Designing a minibinder against Type II secretion system protein H from Methylogaea oryzae

Target sequence: MTQLEVFVATGVLGILATTALPSFQGLMERIRARGAAEGLYADMNYSKSEAIRRGVAVKVVITGGSAWSYCVTTDSCADGVLRSVSGGDFPGVTLTSTRALPLAVGFDPRRGTTGQSTTLTLQCGAASYSVVVSSMGRIRYK

Starting binder: DILRSLISIETSQISELDSYLDQIEAALDDNEDDDDYEELKKMRSIFRAIKSALKALRKKAEELA

The predicted pose of the binder on its target:
């Protein structure tokens, strides 16, 4: 194999890798946004279940944007914390809401109601997934 | 020297592919089974094949140097 043949083959492989890169990036964006949204969906259900089990209000306190985070708590993110999630574990994912952030979604201990509908959206690039919590405490993922 | 430049380019490309493969392996540890998971396995195979070919070309460039 001549050095010209090695040069051409290296160039062709470089082109192949570069053409695959946009598909890879889109896939990673979907996986990251979906992972964050599925985690939030599970944590909303956990919070509702814990409120009913414990007989006390349990809430998800959320800060949004590119440096978003949330905690599941009986009191605040400084005290009574049951779970904590950082947006840093989901690179490039942003969190937005139909309500002004920061916000809390609180589950009533008697029936698991929240009293106010909230839609939370996790987005990374073109990928977007939402968690909808109704005033009656129904939690949907879409 | 053109061969030295080729070895440098091939080494850089292999390093980039290793970075992408590391990201894929981290994601596969967290996922179970869906269309995105299967697509990620296909990307892993493609990047592994390109990396293997680049390693063979680098070995040949080193032999020619």
């Amino acid at each position: 194999m001549t050095q010209l043949e090695v040069f051409v083959a290296t160039g062709v492989l470089g082109i192949l890798a570069t053409t695959a890169l946009p598909s890879f990036q889109g896939l990673m964006e979907r996986i990251r946004a979906r992972g964050a949204a599925e985690g939030l969906y599970a944590d909303m259900n956990y919070s509702k279940s814990e409120a009913i089990r414990r007989g006390v209000a349990v809430k998800v306190v959320i800060t949004g944007g590119s440096a978003w985070s949330y905690c599941v708590t009986t009191d605040s993110c400084a005290d009574g914390v049951l779970r904590s999630v950082s947006g840093g574990d989901f690179p490039g994912v942003t969190l937005t809401s139909t309500r002004a952030l920061p916000l809390a979604v609180g589950f009533d201990p008697r029936r698991g109601t929240t009293g106010q509908s909230t839609t939370l959206t996790l987005q990374c690039g073109a990928a977007s997934y939402s968690v909808v919590v109704s005033s009656m405490g129904r939690i949907r993922y879409k | 020297d053109i061969l030295r430049s080729l070895i440098s380019i091939e080494t850089s490309q292999i390093s980039e592919l290793d970075s992408y493969l590391d990201q894929i392996e981290a994601a596969l540890d967290d996922n179970e089974d869906d269309d995105d998971y299967e697509e990620l396995k296909k990307m892993r195979s493609i990047f592994r094949a390109i990396k293997s070919a680049l390693k063979a070309l680098r070995k040949k460039a080193e032999e020619l140097a």

All structures and effects on binding here were predicted computationally, and none was measured.

1. The first candidate changed binder Asp36 to Pro and Leu57 to Gln. Asp36 had formed salt bridges with target Arg30 and Arg34, while Leu57 lay against target Met1 and Ala9. Following these changes, the complex was predicted to be far less stable. No reliable pose emerged. Lost charge pairing, proline in helix 2 and a polar replacement for leucine could all have contributed.

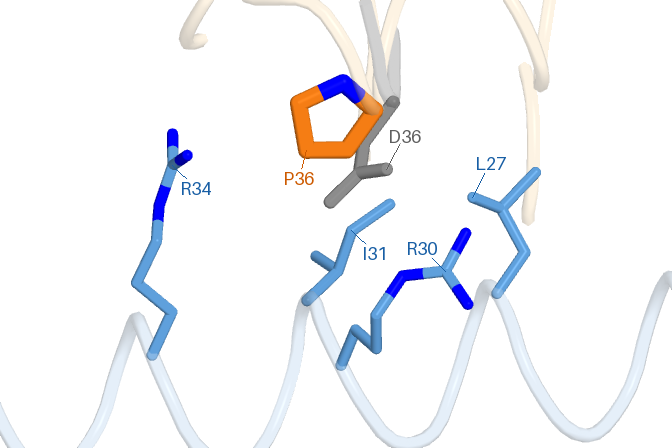
Binder Asp36 to Pro, with the old side chain in gray, the new one in orange, and target Leu27, Arg30, Ile31 and Arg34 in blue. Each close-up shows one of several predicted models, with close polar atoms joined by dashes; the text goes by what most predictions agree on, which may be fewer bonds.

2. Next came Leu6 to Val, Leu40 to Gln and Leu54 to Tyr. Leu6 had touched target Val6 and Phe7, Leu40 target Phe24, Leu27 and Met28, and Leu54 target Leu13. This variant lost much of its predicted affinity. It could not be placed with confidence, perhaps because three hydrophobic contact points were reshaped at once.

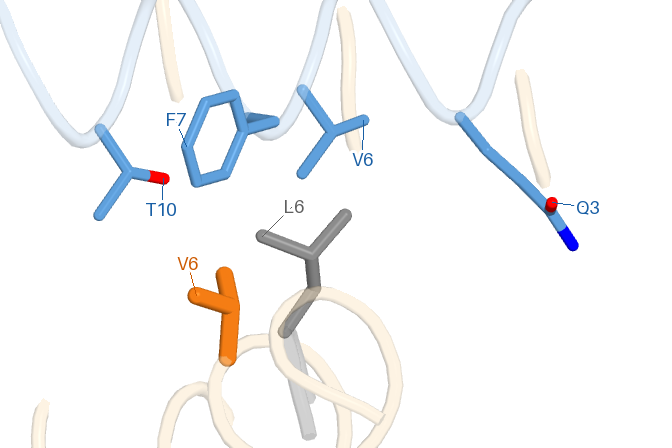
Binder Leu6 to Val beside target Gln3, Val6, Phe7 and Thr10.

3. Leu40 to Phe and Leu54 to Ala altered two of those same leucines. The computed affinity declined. Phe40 met target Leu27 and Ile31 but not Phe24 or Met28, and Ala54 hardly reached target Leu13. The ring may have fitted poorly, or alanine may have been too short.

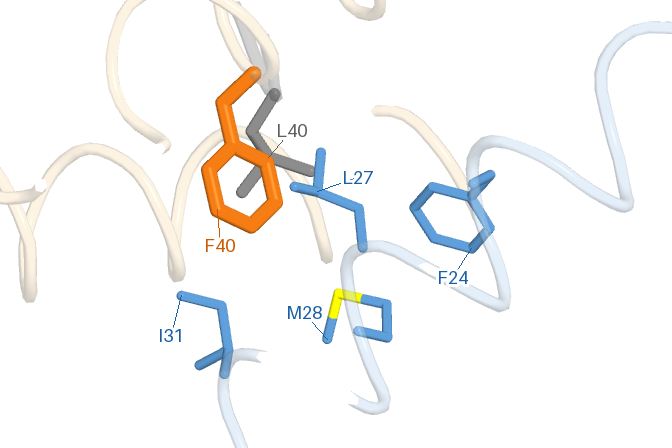
Binder Leu40 to Phe among target Phe24, Leu27, Met28 and Ile31.

4. This candidate combined Leu6 to Ala, Gln23 to Pro and Asp36 to Ile. Besides the Leu6 and Asp36 contacts above, Gln23 had touched target Phe24 and hydrogen-bonded to target Arg32. The modelled complex was much less stable, and its pose was uncertain. Proline probably disturbed helix 1, and isoleucine cannot form salt bridges.

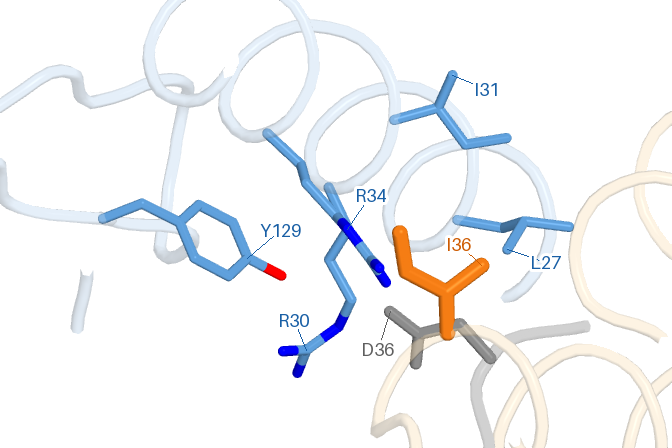
Binder Asp36 to Ile near target Leu27, Arg30, Ile31 and Arg34.

5. The changes here were Asp34 to Thr, Phe47 to Lys and Leu64 to Tyr. Asp34 had paired with target Arg34, Phe47 had rested on target Phe24, and Leu64 had grazed the target's N-terminus. The variant lost predicted affinity heavily. There was no dependable pose to interpret, though a charge replacing an aromatic contact is a plausible cause.

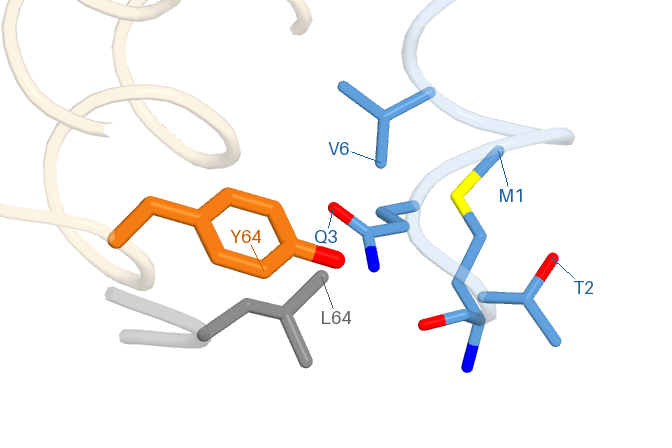
Binder Leu64 to Tyr, overlaid on the earlier design's pose, with target Met1, Thr2, Gln3 and Val6.

6. Glu10 to Gln, Glu16 to Ser and Asp34 to Ser were tried together. Glu10 had hydrogen-bonded to target Thr10, Glu16 had no steady partner, and Asp34 had its salt bridge from the loop. The predicted affinity improved, and this became the current lead. Gln10 kept the hydrogen bond, Ser16 stayed free, and Ser34 hydrogen-bonded to target Arg34. These contacts do not explain the gain, though shedding negative charge may have helped.

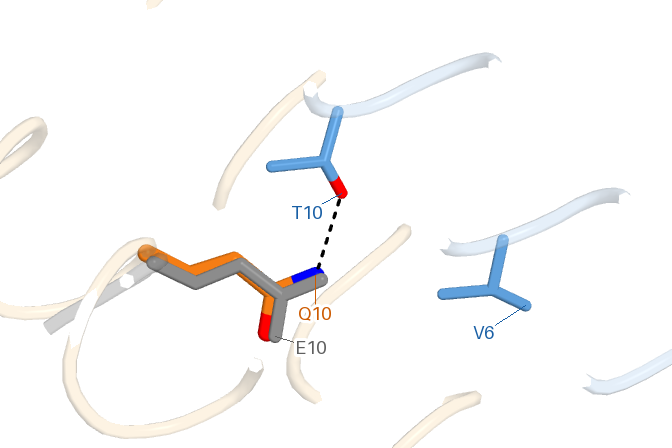
Binder Glu10 to Gln with target Val6 and Thr10.

7. The current lead then received Asn31 to Ala and Ile50 to Lys. Asn31, in the loop, had hydrogen-bonded to target Arg34, and Ile50 had covered target Leu16 and Ala17. The complex was computed to be far less stable. Ala31 made no lasting contact, while Lys50 touched target Ala17 and bonded to the backbone of target Leu16. That bond probably could not offset the lost loop contact and a charge on a nonpolar surface.

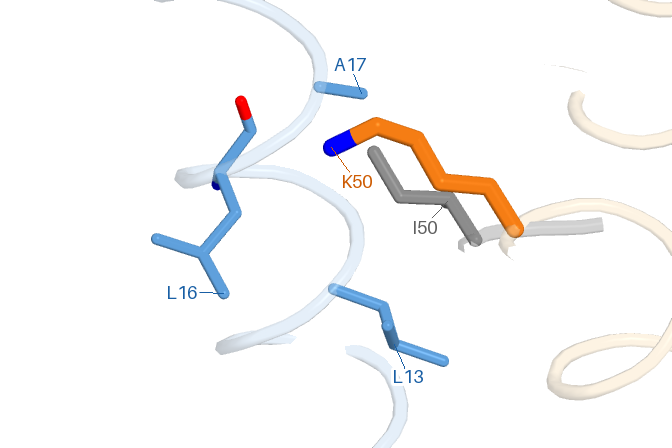
Binder Ile50 to Lys facing target Leu13, Leu16 and Ala17.

8. Leu3 to Met and Ser34 to Asn replaced residues that had touched target Gln3 and hydrogen-bonded to target Arg34, respectively. The variant gained predicted affinity and became the current lead. Met3 still met target Gln3, Asn34 only brushed target Arg34, and binder Asn31 now leaned on target Ile31. The loop may have settled better, but neither change was tested alone.

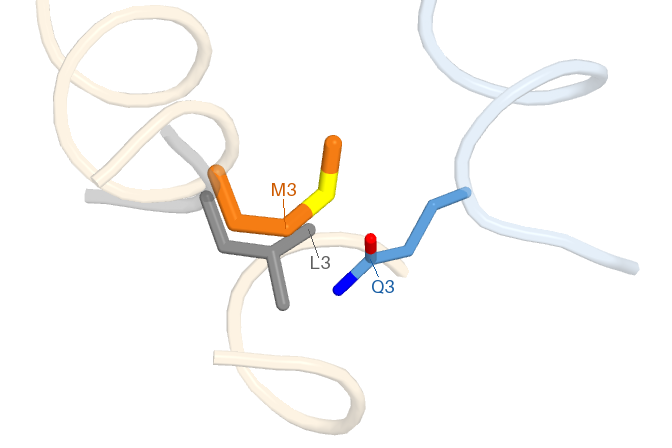
Binder Leu3 to Met beside target Gln3.

9. Next were Leu6 to Ala, Gln13 to Ser and Glu39 to Lys. Leu6 had contacted target Val6, Phe7 and Thr10, Gln13 had skimmed target Thr10 and Gly14, and Glu39 had touched target Leu27. The expected affinity declined. Ala6 kept only target Phe7, Ser13 had no steady contact, and Lys39 stayed on target Leu27 but approached target Arg30. Thinner packing and charge repulsion were both likely costs.

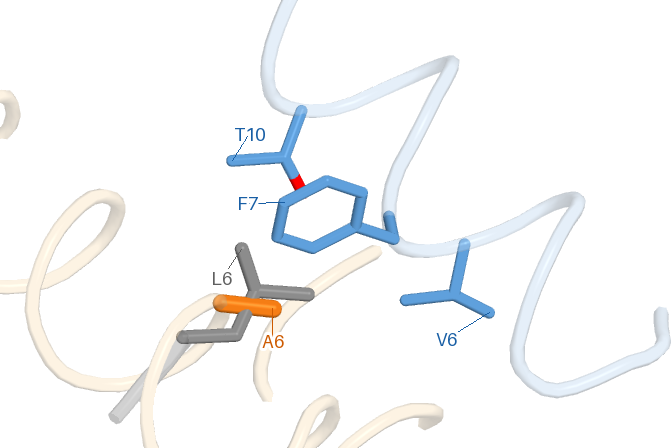
Binder Leu6 to Ala with target Val6, Phe7 and Thr10.

10. This candidate carried Tyr20 to Phe, Asn31 to Tyr and Met43 to Gln. Tyr20 had lain against target Leu21 and Phe24, Asn31 had engaged target Ile31 and Arg34, and Met43 had touched target Phe24. The predicted complex was much less stable. Phe20 and Gln43 preserved their packing, and Gln43 added a hydrogen bond to target Ser23. Tyr31 lost both partners, making it the first suspect.

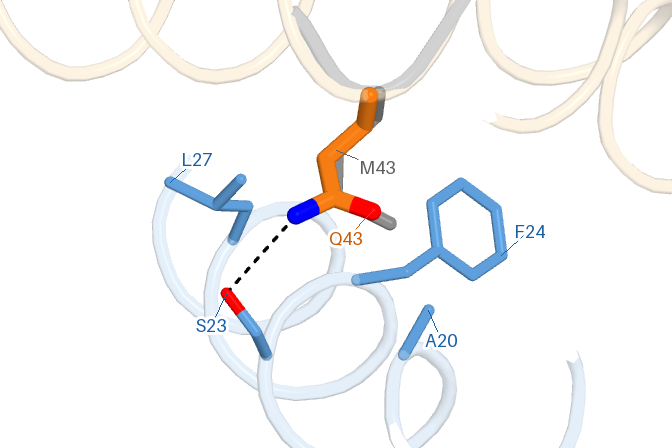
Binder Met43 to Gln near target Ala20, Ser23, Phe24 and Leu27.

11. Tyr20 to Phe was then paired with Ile2 to Pro, at a position that had touched target Phe7. The variant roughly kept its predicted affinity, and the current lead stayed. Pro2 lost that contact, while Phe20 still covered target Leu21 and Phe24. Both the Ile2 contact and the tyrosine hydroxyl appeared dispensable.

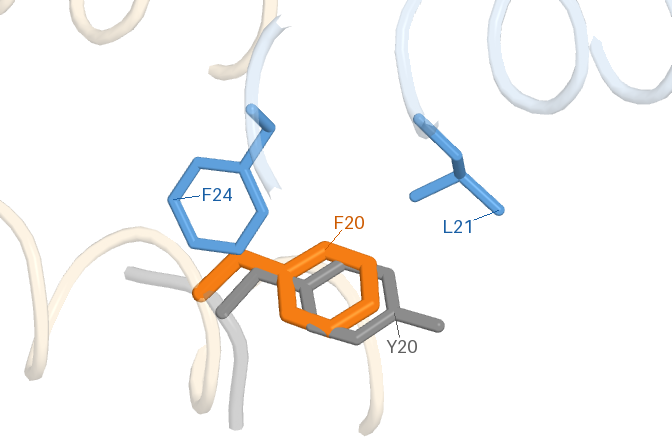
Binder Tyr20 to Phe against target Leu21 and Phe24.

12. Tyr20 to Phe returned with Asn31 to Tyr, again replacing the loop's link to target Ile31 and Arg34. The computed affinity declined. Phe20 packed as before, and Tyr31 found no steady partner. Since Phe20 had just been tolerated, losing Asn31 was the likelier cause.

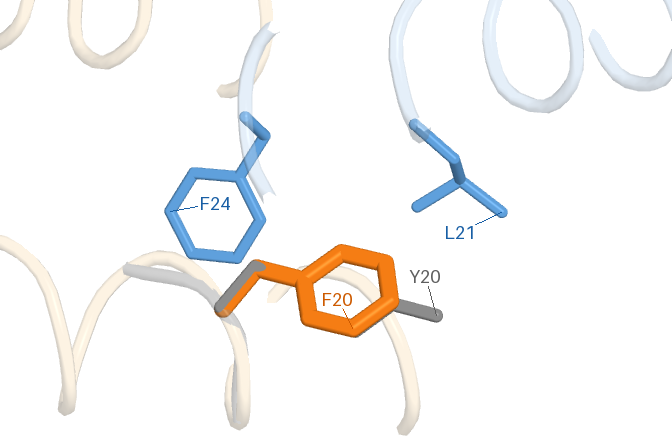
Binder Tyr20 to Phe, shown with target Leu21 and Phe24.

13. Asp1 to Gly and Met43 to Gln changed a free terminal residue and a contact with target Phe24. The modelled complex was about equally stable, and neither change was kept. Gly1 remained free, while Gln43 touched target Phe24 and bonded to target Ser23. Glutamine seemed acceptable here, although the larger drop in candidate 10 than in 12 suggests a cost in combination.

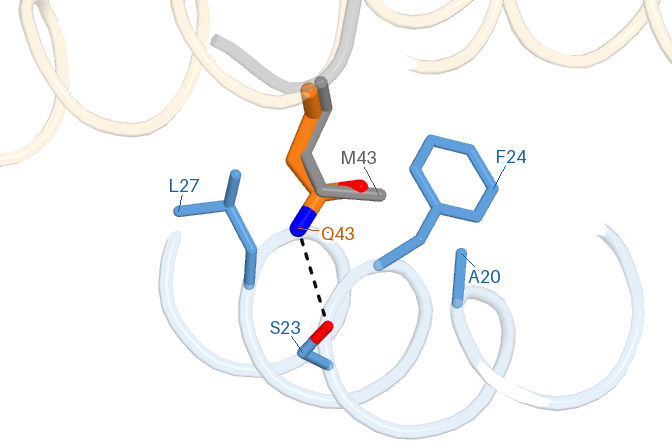
Binder Met43 to Gln with target Ala20, Ser23, Phe24 and Leu27.

14. Asp36 to Ala, Leu40 to Gly and Leu54 to Ala all lay in helix 2. Asp36 had held its salt bridges and, like Leu40, touched target Leu27 and Ile31; Leu54 had met target Leu13. The variant lost a great deal of predicted affinity. Ala36 retained only target Ile31, Gly40 and Ala54 scarcely reached the target, and binder Asn31 lost its contacts too. The small residues probably gave up too much packing and charge pairing, and glycine may have loosened the helix.

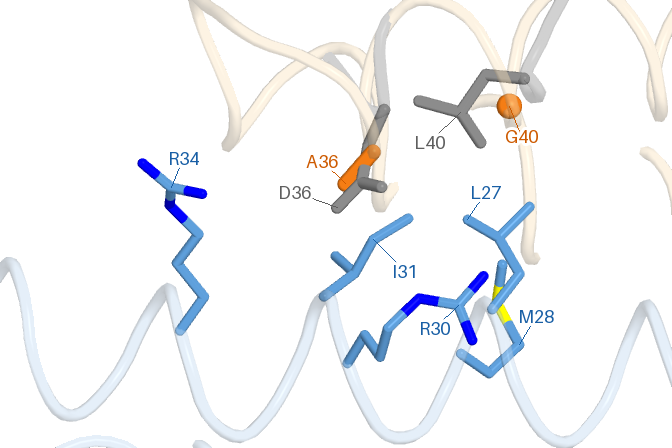
Binder Asp36 to Ala and Leu40 to Gly opposite target Leu27, Met28, Arg30, Ile31 and Arg34.

15. Asp36 to Gln and Ala53 to Ile changed the partner of target Arg30 and Arg34 and a contact with target Leu13. The predicted affinity declined sharply. Gln36 still touched target Leu27 and Ile31, and Ile53 still met target Leu13, but the salt bridges and binder Asn31's contacts were gone. This points to the missing negative charge, although added bulk at position 53 cannot be excluded.

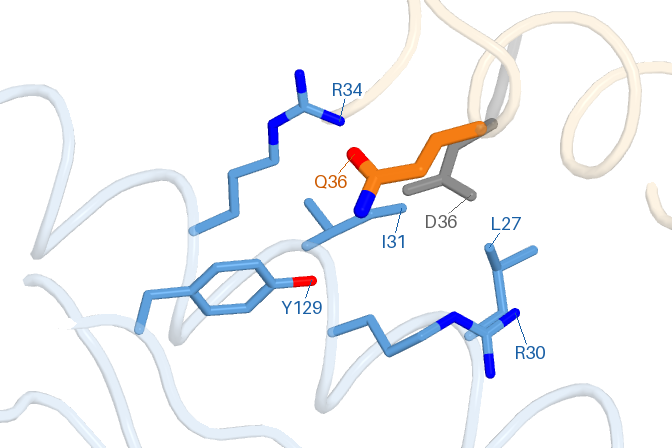
Binder Asp36 to Gln beside target Leu27, Arg30, Ile31 and Arg34.

16. Tyr20 to Phe was combined with Phe47 to Ile, where the ring had covered target Ala20 and Phe24. The complex was predicted to be far less stable. Phe20 kept its contacts, but Ile47 reached only target Phe24, and binder Ile50 slipped off target Leu16. Given candidate 11, position 47 was probably responsible, with the smaller, branched side chain unable to stand in for the ring.

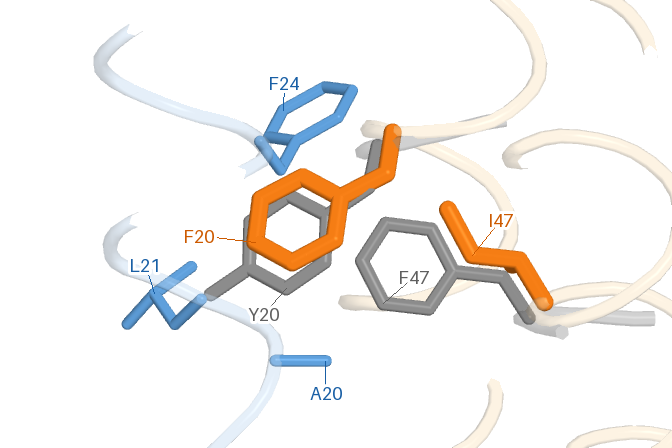
Binder Tyr20 to Phe and Phe47 to Ile around target Ala20, Leu21 and Phe24.

The best design was candidate 8, predicted to bind far better than the start and with a confidently modelled interface. It carried Leu3 to Met, Glu10 to Gln, Glu16 to Ser and Asp34 to Asn, the last by way of Ser.

Final binder: DIMRSLISIQTSQISSLDSYLDQIEAALDDNEDNDDYEELKKMRSIFRAIKSALKALRKKAEELA

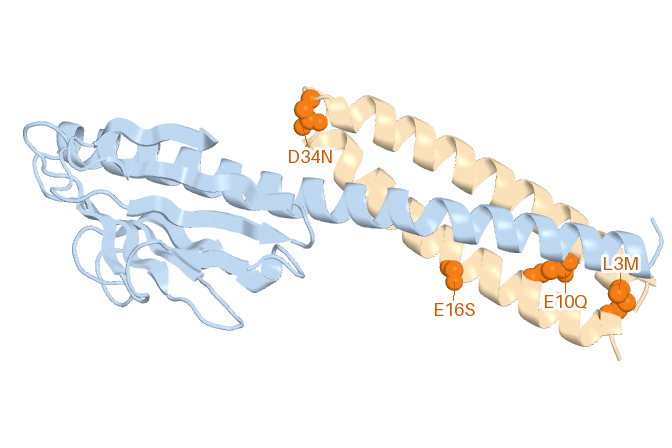
The final complex, with the target in pale blue, the binder in pale orange and side chains that differ from the start as orange spheres.

Against this target, the predictions favor two helices covering a long, mostly nonpolar helical surface, with polar partners for the arginines at one end. The best-supported binder choices are Asp36 for target Arg30 and Arg34, Asn31 for target Ile31 and Arg34, and Phe47 for target Ala20 and Phe24. Either Tyr or Phe suits binder position 20. Hydrophobic Leu6, Leu40, Ile50, Leu54 and Leu57 also appear worth keeping, although each was changed only alongside other residues. The favored combinations had Met at position 3 and neutral polar residues at 10, 16 and 34.

The predictions disfavor proline at binder positions 23 and 36, shrinking the interface leucines, and lysine facing the nonpolar surface or target Arg30. Acidic residues deserve individual attention: the binder gave up Asp34's salt bridge in a candidate with better predicted affinity, whereas every candidate lacking Asp36 fared far worse.